User: The target is a SMODS-associating 2TM beta-strand rich effector domain-containing protein from Pseudomonadota: MKIALRLLREFWLPALLAVGWTAYNVKNAGAVWDFKALLNIFGPTFFLVSWATGQFFRIKKQAHVEQNLTSIEGRVESLVTKIEKHIQDFLGYTTGADSLAYFLPMITAPGIVALGLKNTSTYPVFDIQAEVIDLDEPIDPDKGKFWTRQRFSIQSLYPSKIVMGAYRFDLRTRERLNINVFIQTRTQGLIQQFRIVKTSNWMSIAIKTTAGEKVIERVVPADFPGVDPADPDAVFK

The starting nanobody, numbered sequentially along its chain, is: EVQLVESGGGLVQAGGSLRLSCVASGITVSTSLLAWYRQPPGNERDWVATINEVMTFYADSVKGRFTVSRDNAKNTLYLQMNSLEPEDTATYYCWDNDNKIWGQGTLVTVSS

The predicted pose of the binder on its target:
């Protein structure tokens, strides 16, 4: 029963076409209704149509398989791209990649400058340790006394976050602030040099931020006292 | 552990030049506060020069004649001494302020 049904489903169209062709030839030829004549027309026709139909479905099936393979190749490529992105994001969110966190100066009240630690990068920054020295602090090298390192640390700083309370300096009784900031993270070391001068009712701030030999940020206002337009970097010396 | 080794000392005539080297191990010279000291014969140790991460500082007696520098690739601190005077005769020491470590010293003798 199952084999017969399958045979009917596969060969019904060739059989119909062979019957139609046989009937056409018998009608046009005015032929005698002879079993051998009908068989001589039907047999070859059915065989050719069955063979042609079988070849057509084999070609169609092969084209469908090729389309499926192309679709599978496309889905595999998309999956590999997604895995690569997930691995990149995993490494970035676990290690910090090349993310940077460094201080921005902020005037929080008249004569008060705070340093806010900000992450402007795509991934978190981890194991942040900072040290600040005030270059105007009195030192006694003959007794081995040098600048005091004011330390700050935080385990992580996520993108677009800022820490406002790390460092605060009072310039109400002083005219300038010369500080160097040293930042070490899990992946990078940074050096920042701040030169702040109080002028009348204004503060002028020069900043240089470096990672090794690469300059990340350099800001020297044109109105900074004593600036050399030919060598603005001299204010950091 | 942390170790500082000075070299480059010797005899030089007055007005000459000499460069001292301090090779560091166990620390990174580029992120350390390092200094040069000298001890004249029979006298106390005197400060000569200091280098921190970005700046250099000098004693008044050597300002303009001595230059401190470093080579981060070789992890080495240098003291370039120019226009040497007989008064510069001393044993020169390298100092690591963070770990409180001295080098062994190198003798510089300036003859007249």
């Amino acid at each position: 029963m199952k084999i017969a049904l399958r045979l009917l489903r596969e060969f019904w169209l060739p059989a119909l076409l062979a019957v139609g062709w046989t009937a056409y030839n018998v009608k046009n030829a005015g032929a005698v209704w002879d079993f051998k004549a009908l068989l001589n027309i039907f047999g070859p026709t059915f065989f050719l149509v069955s063979w042609a139909t079988g070849q057509f479905f084999r070609i169609k099936k092969q084209a469908h398989v090729e389309q499926n393979l192309t679709s599978i190749e496309g889905r595999v490529e998309s999956l590999v791209t997604k895995i690569e992105k997930h691995i990149q994001d995993f490494l970035g969110y676990t290690t910090g990649a090349d993310s940077l966190a460094y201080f921005l100066p902020m005037i929080t009240a008249p004569g008060i400058v705070a340093l806010g630690l900000k992450n402007t990068s795509t991934y978190p920054v981890f194991d942040i340790q900072a040290e600040v020295i005030d270059l105007d602090e009195p030192i006694d090298p003959d007794k081995g006394k040098f600048w005091t390192r004011q330390r700050f640390s935080i385990q992580s700083l996520y993108p677009s976050k800022i820490v406002m309370g790390a460092y605060r300096f009072d310039l109400r009784t002083r005219e300038r602030l010369n500080i160097n900031v040293f930042i070490q993270t899990r992946t990078q070391g940074l050096i920042q040099q701040f030169r702040i001068v109080k002028t009348s009712n204004w503060m002028s701030i020069a900043i240089k931020t470096t990672a090794g030999e690469k300059v990340i940020e350099r800001v020297v206002p044109a109105d900074f006292p004593g600036v050399d337009p030919a060598d603005p970097d001299a204010v950091f010396k | 552990e942390v170790q500082l080794v000075e070299s480059g000392g010797g005899l030089v005539q007055a007005g000459g030049s000499l460069r001292l080297s301090c090779v560091a191990s166990g620390i990174t010279v580029s992120t350390s506060l390092l200094a040069w000291y000298r001890q004249p014969p029979g006298n106390e140790r005197d400060w000569v020069a200091t280098i921190n991460e970005v700046m250099t500082f000098y004693a008044d007696s050597v300002k303009g004649r001595f230059t401190v520098s470093r080579d981060n690739a070789k992890n080495t601190l240098y003291l370039q001494m120019n226009s040497l005077e007989p008064e510069d005769t001393a044993t020169y020491y390298c100092w690591d302020n963070d770990n409180k470590i001295w080098g062994q010293g190198t003798l510089v003798t300036v003859s007249s």

Where do they meet?

Model: The site combines target loop residues, including P141, D142, F146, W147 and R149, with strand residues such as E131, I133, R151 and F182. The binder brings all three CDRs, plus framework Y37 and W47. Every structure and binding change here is a computational prediction, unconfirmed by measurement. Each variant is compared with the reference, the best design so far.

User: Where does the L33I, T50R, N97L variant land relative to the reference?

Model: Far below it, by prediction. Binder L33 (CDR1), T50 (CDR2) and N97 (CDR3) all pack against target F146 in the reference, whereas the variant has no reliable pose. Arginine may be too long and charged for this spot, but no edit is tested alone.

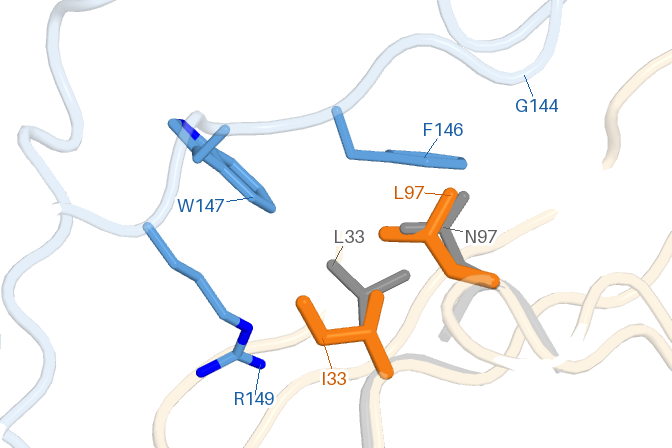
Binder edits L33I and N97L near target F146 and W147, with old side chains gray, new ones orange and target residues blue. These views use one predicted model apiece and draw its polar contacts as dashes; the discussion ignores those that don't recur across predictions.

User: Briefly: L33A, A35P, T50D and binding?

Model: They are predicted to impair it severely, leaving the binder's placement uncertain. Alanine could give up L33's packing on target F146 and W147, and aspartate could bury a charge against F146. Proline at CDR1 position 35, which only grazes F146, might distort the backbone.

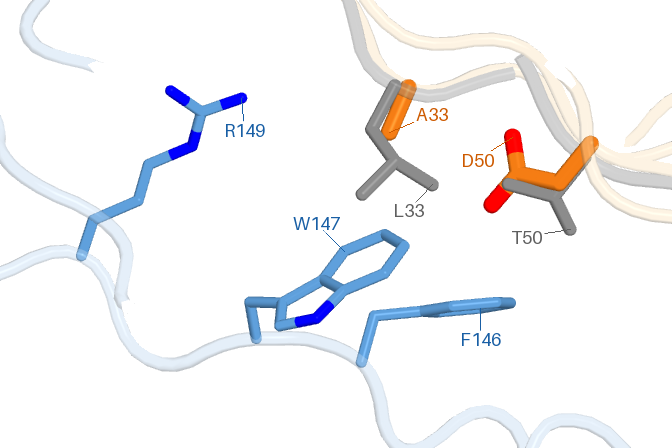
L33A and T50D near target F146, W147 and R149.

User: With N97F and D98Y, would you call the result a stronger or weaker binder?

Model: Much weaker, as modelled, with no dependable pose. In the reference's CDR3, N97 rests on target F146 and D98 just brushes R149. The new rings may crowd that area, and an acid near the arginine disappears.

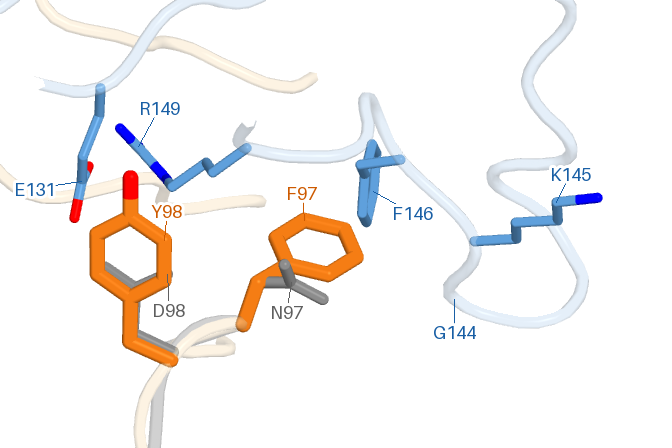
N97F and D98Y near target F146 and R149.

User: If we make T50V, N52W and F57H, do we lose affinity?

Model: No, the predicted gain is large, and this variant becomes the reference. All three sit in CDR2. V50 adds target W147 to threonine's F146 contact. N52 hardly reaches I133 and W147, whereas W52 packs against both, plus E131, R149 and F182. H57 keeps W147 and adds I139.

Binder E53 loses its salt bridge to R149, though L33, W47 and M55 gain contacts. Fuller hydrophobic coverage plausibly helps, but the credit belongs to the edits together.

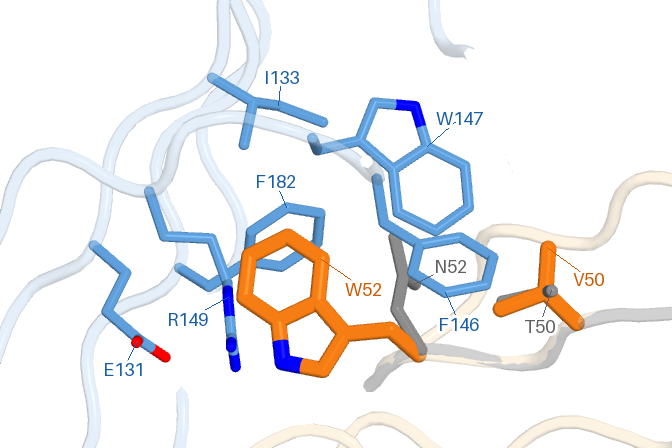
N52W and T50V among target I133, F146, W147, R149 and F182.

User: Would L33M, A35L and N97Q likely compromise the binder's hold on the target?

Model: Yes, a far weaker hold is expected, and no convincing pose emerges. Binder L33, A35 and N97 all border target F146. Each replacement is longer, so crowding is a possible cause.

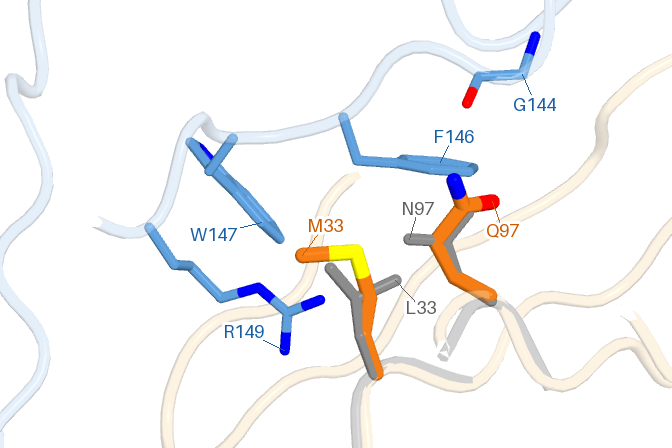
L33M and N97Q near target F146, W147 and R149.

User: Where does the E53F, V54F, H57Y variant land?

Model: On par in the predictions, so the reference stays. In CDR2, F53 keeps target F182 while removing an acid close to target E131. F54 touches F182 and I191, as valine does. Y57 keeps W147 but loses I139, and some packing elsewhere slips. The added aromatic bulk brings no net benefit.

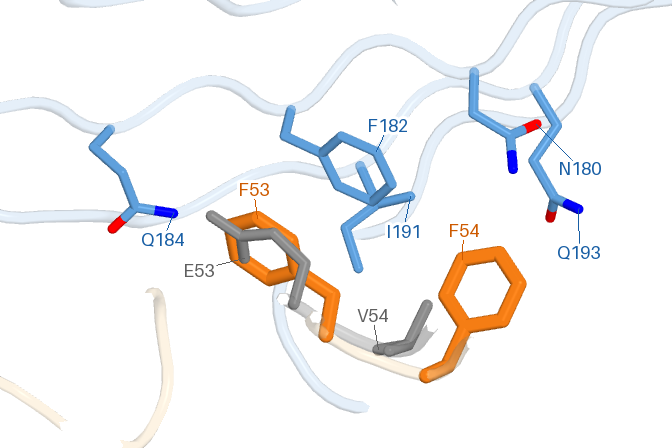
V54F and E53F near target F182, Q184 and I191.

User: Briefly: E53Y alone and binding?

Model: No appreciable predicted effect, and the edit is not kept. Tyrosine retains the F182 contact and removes the like-charge pairing with target E131. Binder T31 gains target Q184 while binder W47 loses F146, so the changes may offset each other.

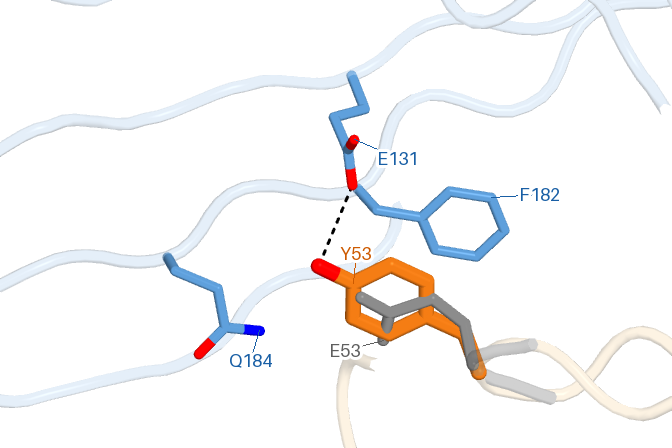
E53Y beside target E131, F182 and Q184.

User: Would L33V, V50P and N97G make a stronger or weaker binder?

Model: A far weaker one, computationally, with no trustworthy pose. The original residues all contact target F146, and L33 and V50 also reach W147. Shorter side chains could leave gaps, while proline and glycine could unsettle the backbone.

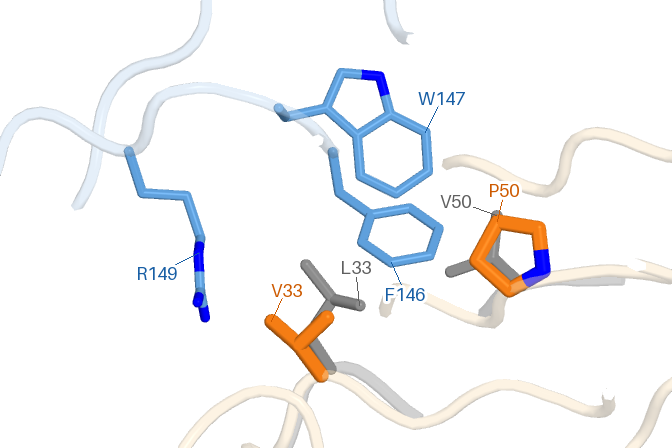
L33V and V50P near target F146, W147 and R149.

User: If we make D98K, do we lose affinity?

Model: Yes, predicted affinity falls sharply. In this reference, binder D98 forms salt bridges with target R149 and R151. Lysine makes no lasting target contact, and binder L33 and W47 lose some packing too. This single edit suggests that the arginines favor a negative partner over a positive one.

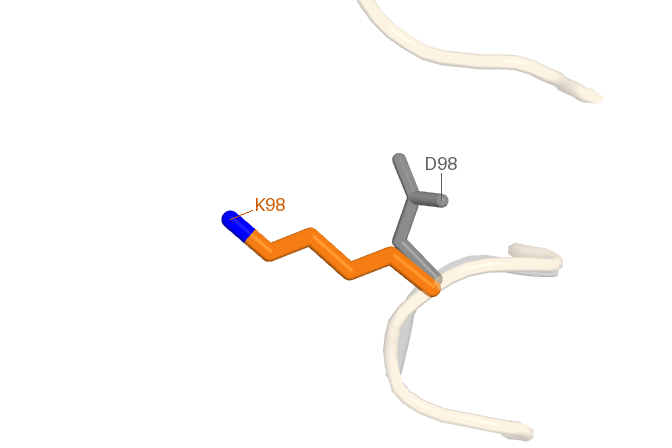
The D98K edit, with no target residue close enough to draw.

User: Would L33Y, N97Q and D98L likely compromise the hold?

Model: Yes, severely, according to the prediction, which cannot place the binder with confidence. Leucine cannot make D98's salt bridges, and the larger residues at 33 and 97 may crowd target F146. Their separate effects are unknown.

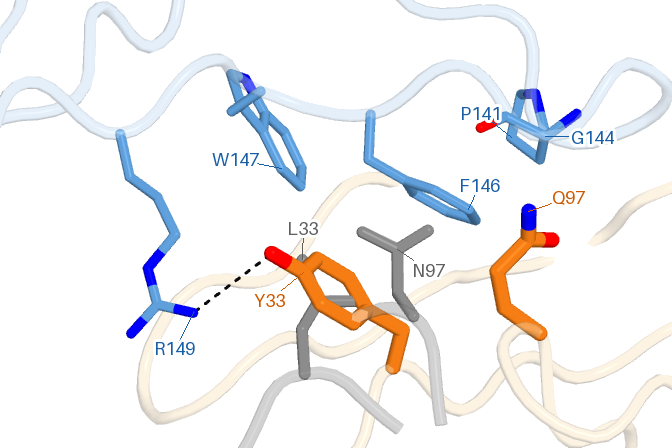
L33Y and N97Q near target F146, W147 and R149.

User: Where does the V50L, V54I, M55W variant land?

Model: Far below the reference in the modelling, without a credible pose. In the reference's CDR2, V50 meets target F146 and W147, V54 meets F182 and I191, and M55 nestles among I133, L135, W147 and F182. All three stay hydrophobic but grow, so they may overfill the space.

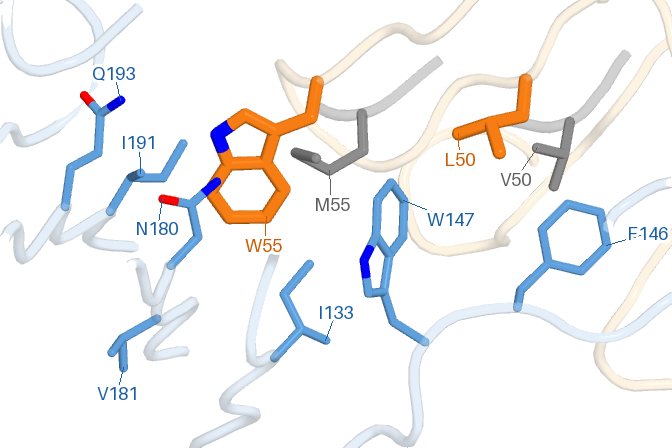
M55W and V50L near target I133, F146, W147 and I191.

User: Briefly: E53Y with H57L, and binding?

Model: They are predicted to improve it, and this variant becomes the reference. Y53 replaces the like-charge pairing with a hydrogen bond to target E131 and packs against F182 and Q184. L57 keeps W147 but drops I139, while binder V50 loses W147 and N97 loses F146.

Since E53Y alone is neutral and lacks that hydrogen bond, H57L seems to matter, either itself or through the pairing. Its own contacts do not show why.

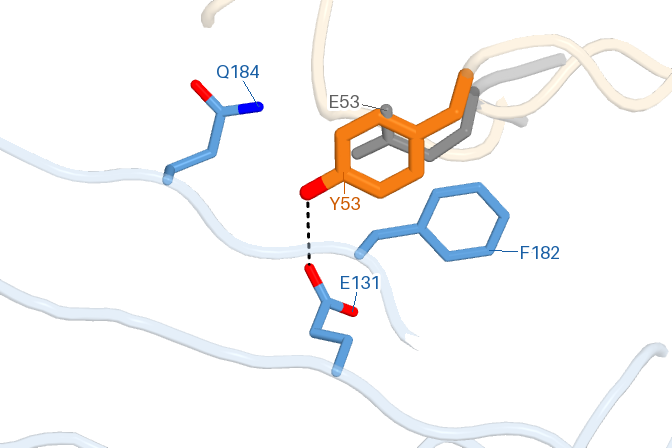
E53Y beside target E131, F182 and Q184.

User: Would W52L make a stronger or weaker binder?

Model: Stronger, by prediction, so it is carried into the reference. Leucine keeps target I133, W147 and R149 but gives up E131 and F182. Binder T31 gains a backbone hydrogen bond to R149, V50 regains W147, and Y53 packs against E131, although some other contacts go, including L33's with W147. The smaller side chain may let its neighbors settle better.

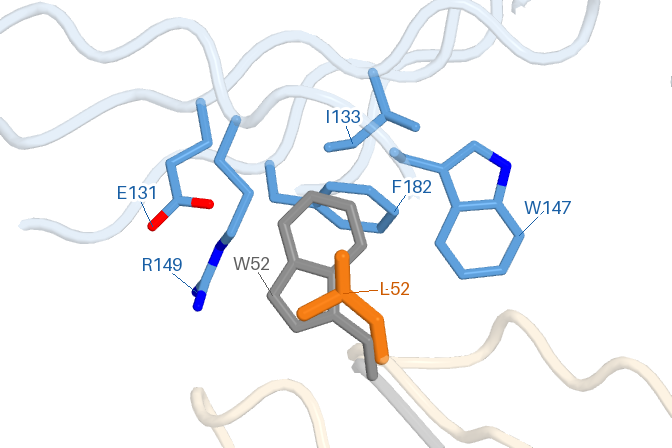
W52L among target E131, I133, W147, R149 and F182.

User: If we make D98E, do we lose affinity?

Model: No, computed affinity is about the same, and the reference keeps D98. Aspartate now pairs only with target R149, while the longer glutamate also reaches R151. That added salt bridge brings no clear gain, suggesting that keeping the charge matters more than extending its reach.

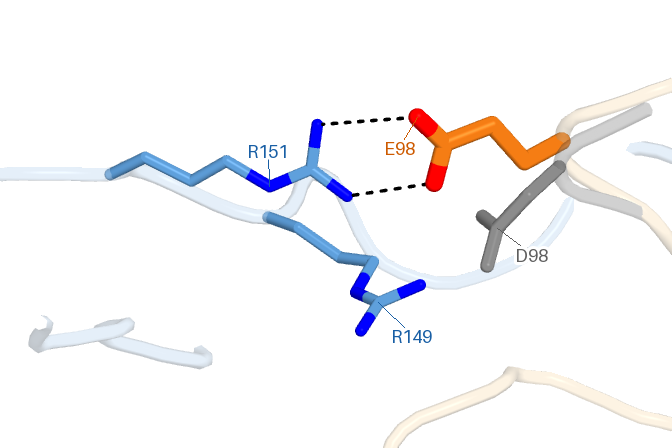
D98E beside target R149 and R151.

User: Which design is best overall?

Model: The one carrying T50V, N52L, E53Y and F57L relative to the start. It is predicted to bind far better, with a confidently modelled interface: EVQLVESGGGLVQAGGSLRLSCVASGITVSTSLLAWYRQPPGNERDWVAVILYVMTLYADSVKGRFTVSRDNAKNTLYLQMNSLEPEDTATYYCWDNDNKIWGQGTLVTVSS

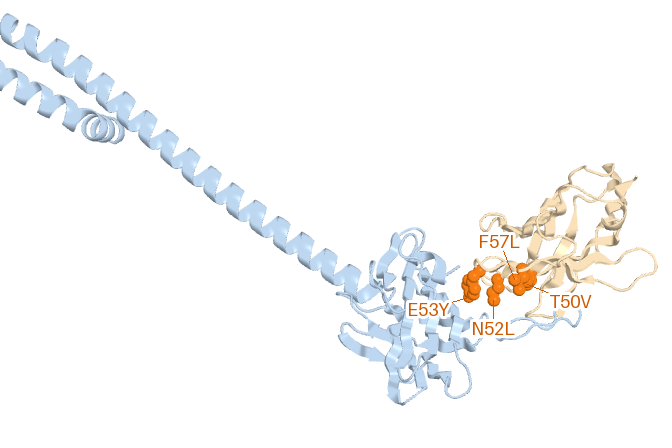
The final complex, with the target pale blue, the binder pale orange and side chains that differ from the start as orange spheres.

User: What does this target want from a binder?

Model: The predictions favor moderately sized hydrophobic residues around target F146, W147 and I133: binder L33, V50, L52, M55 and L57, with N97 alongside F146. They favor Y53 against target E131 and F182 when paired with L57, and an acid at binder position 98 facing R149. Binder V54 covers I191, while Y37 and W47, never edited, hydrogen-bond to the target loop at P141 and D142.

The predictions argue against lysine at 98 and show no gain from aromatics placed together at 53, 54 and 57. They also discourage putting charge, proline or extra bulk around F146, or trimming the side chains there, though that evidence comes only from combined edits.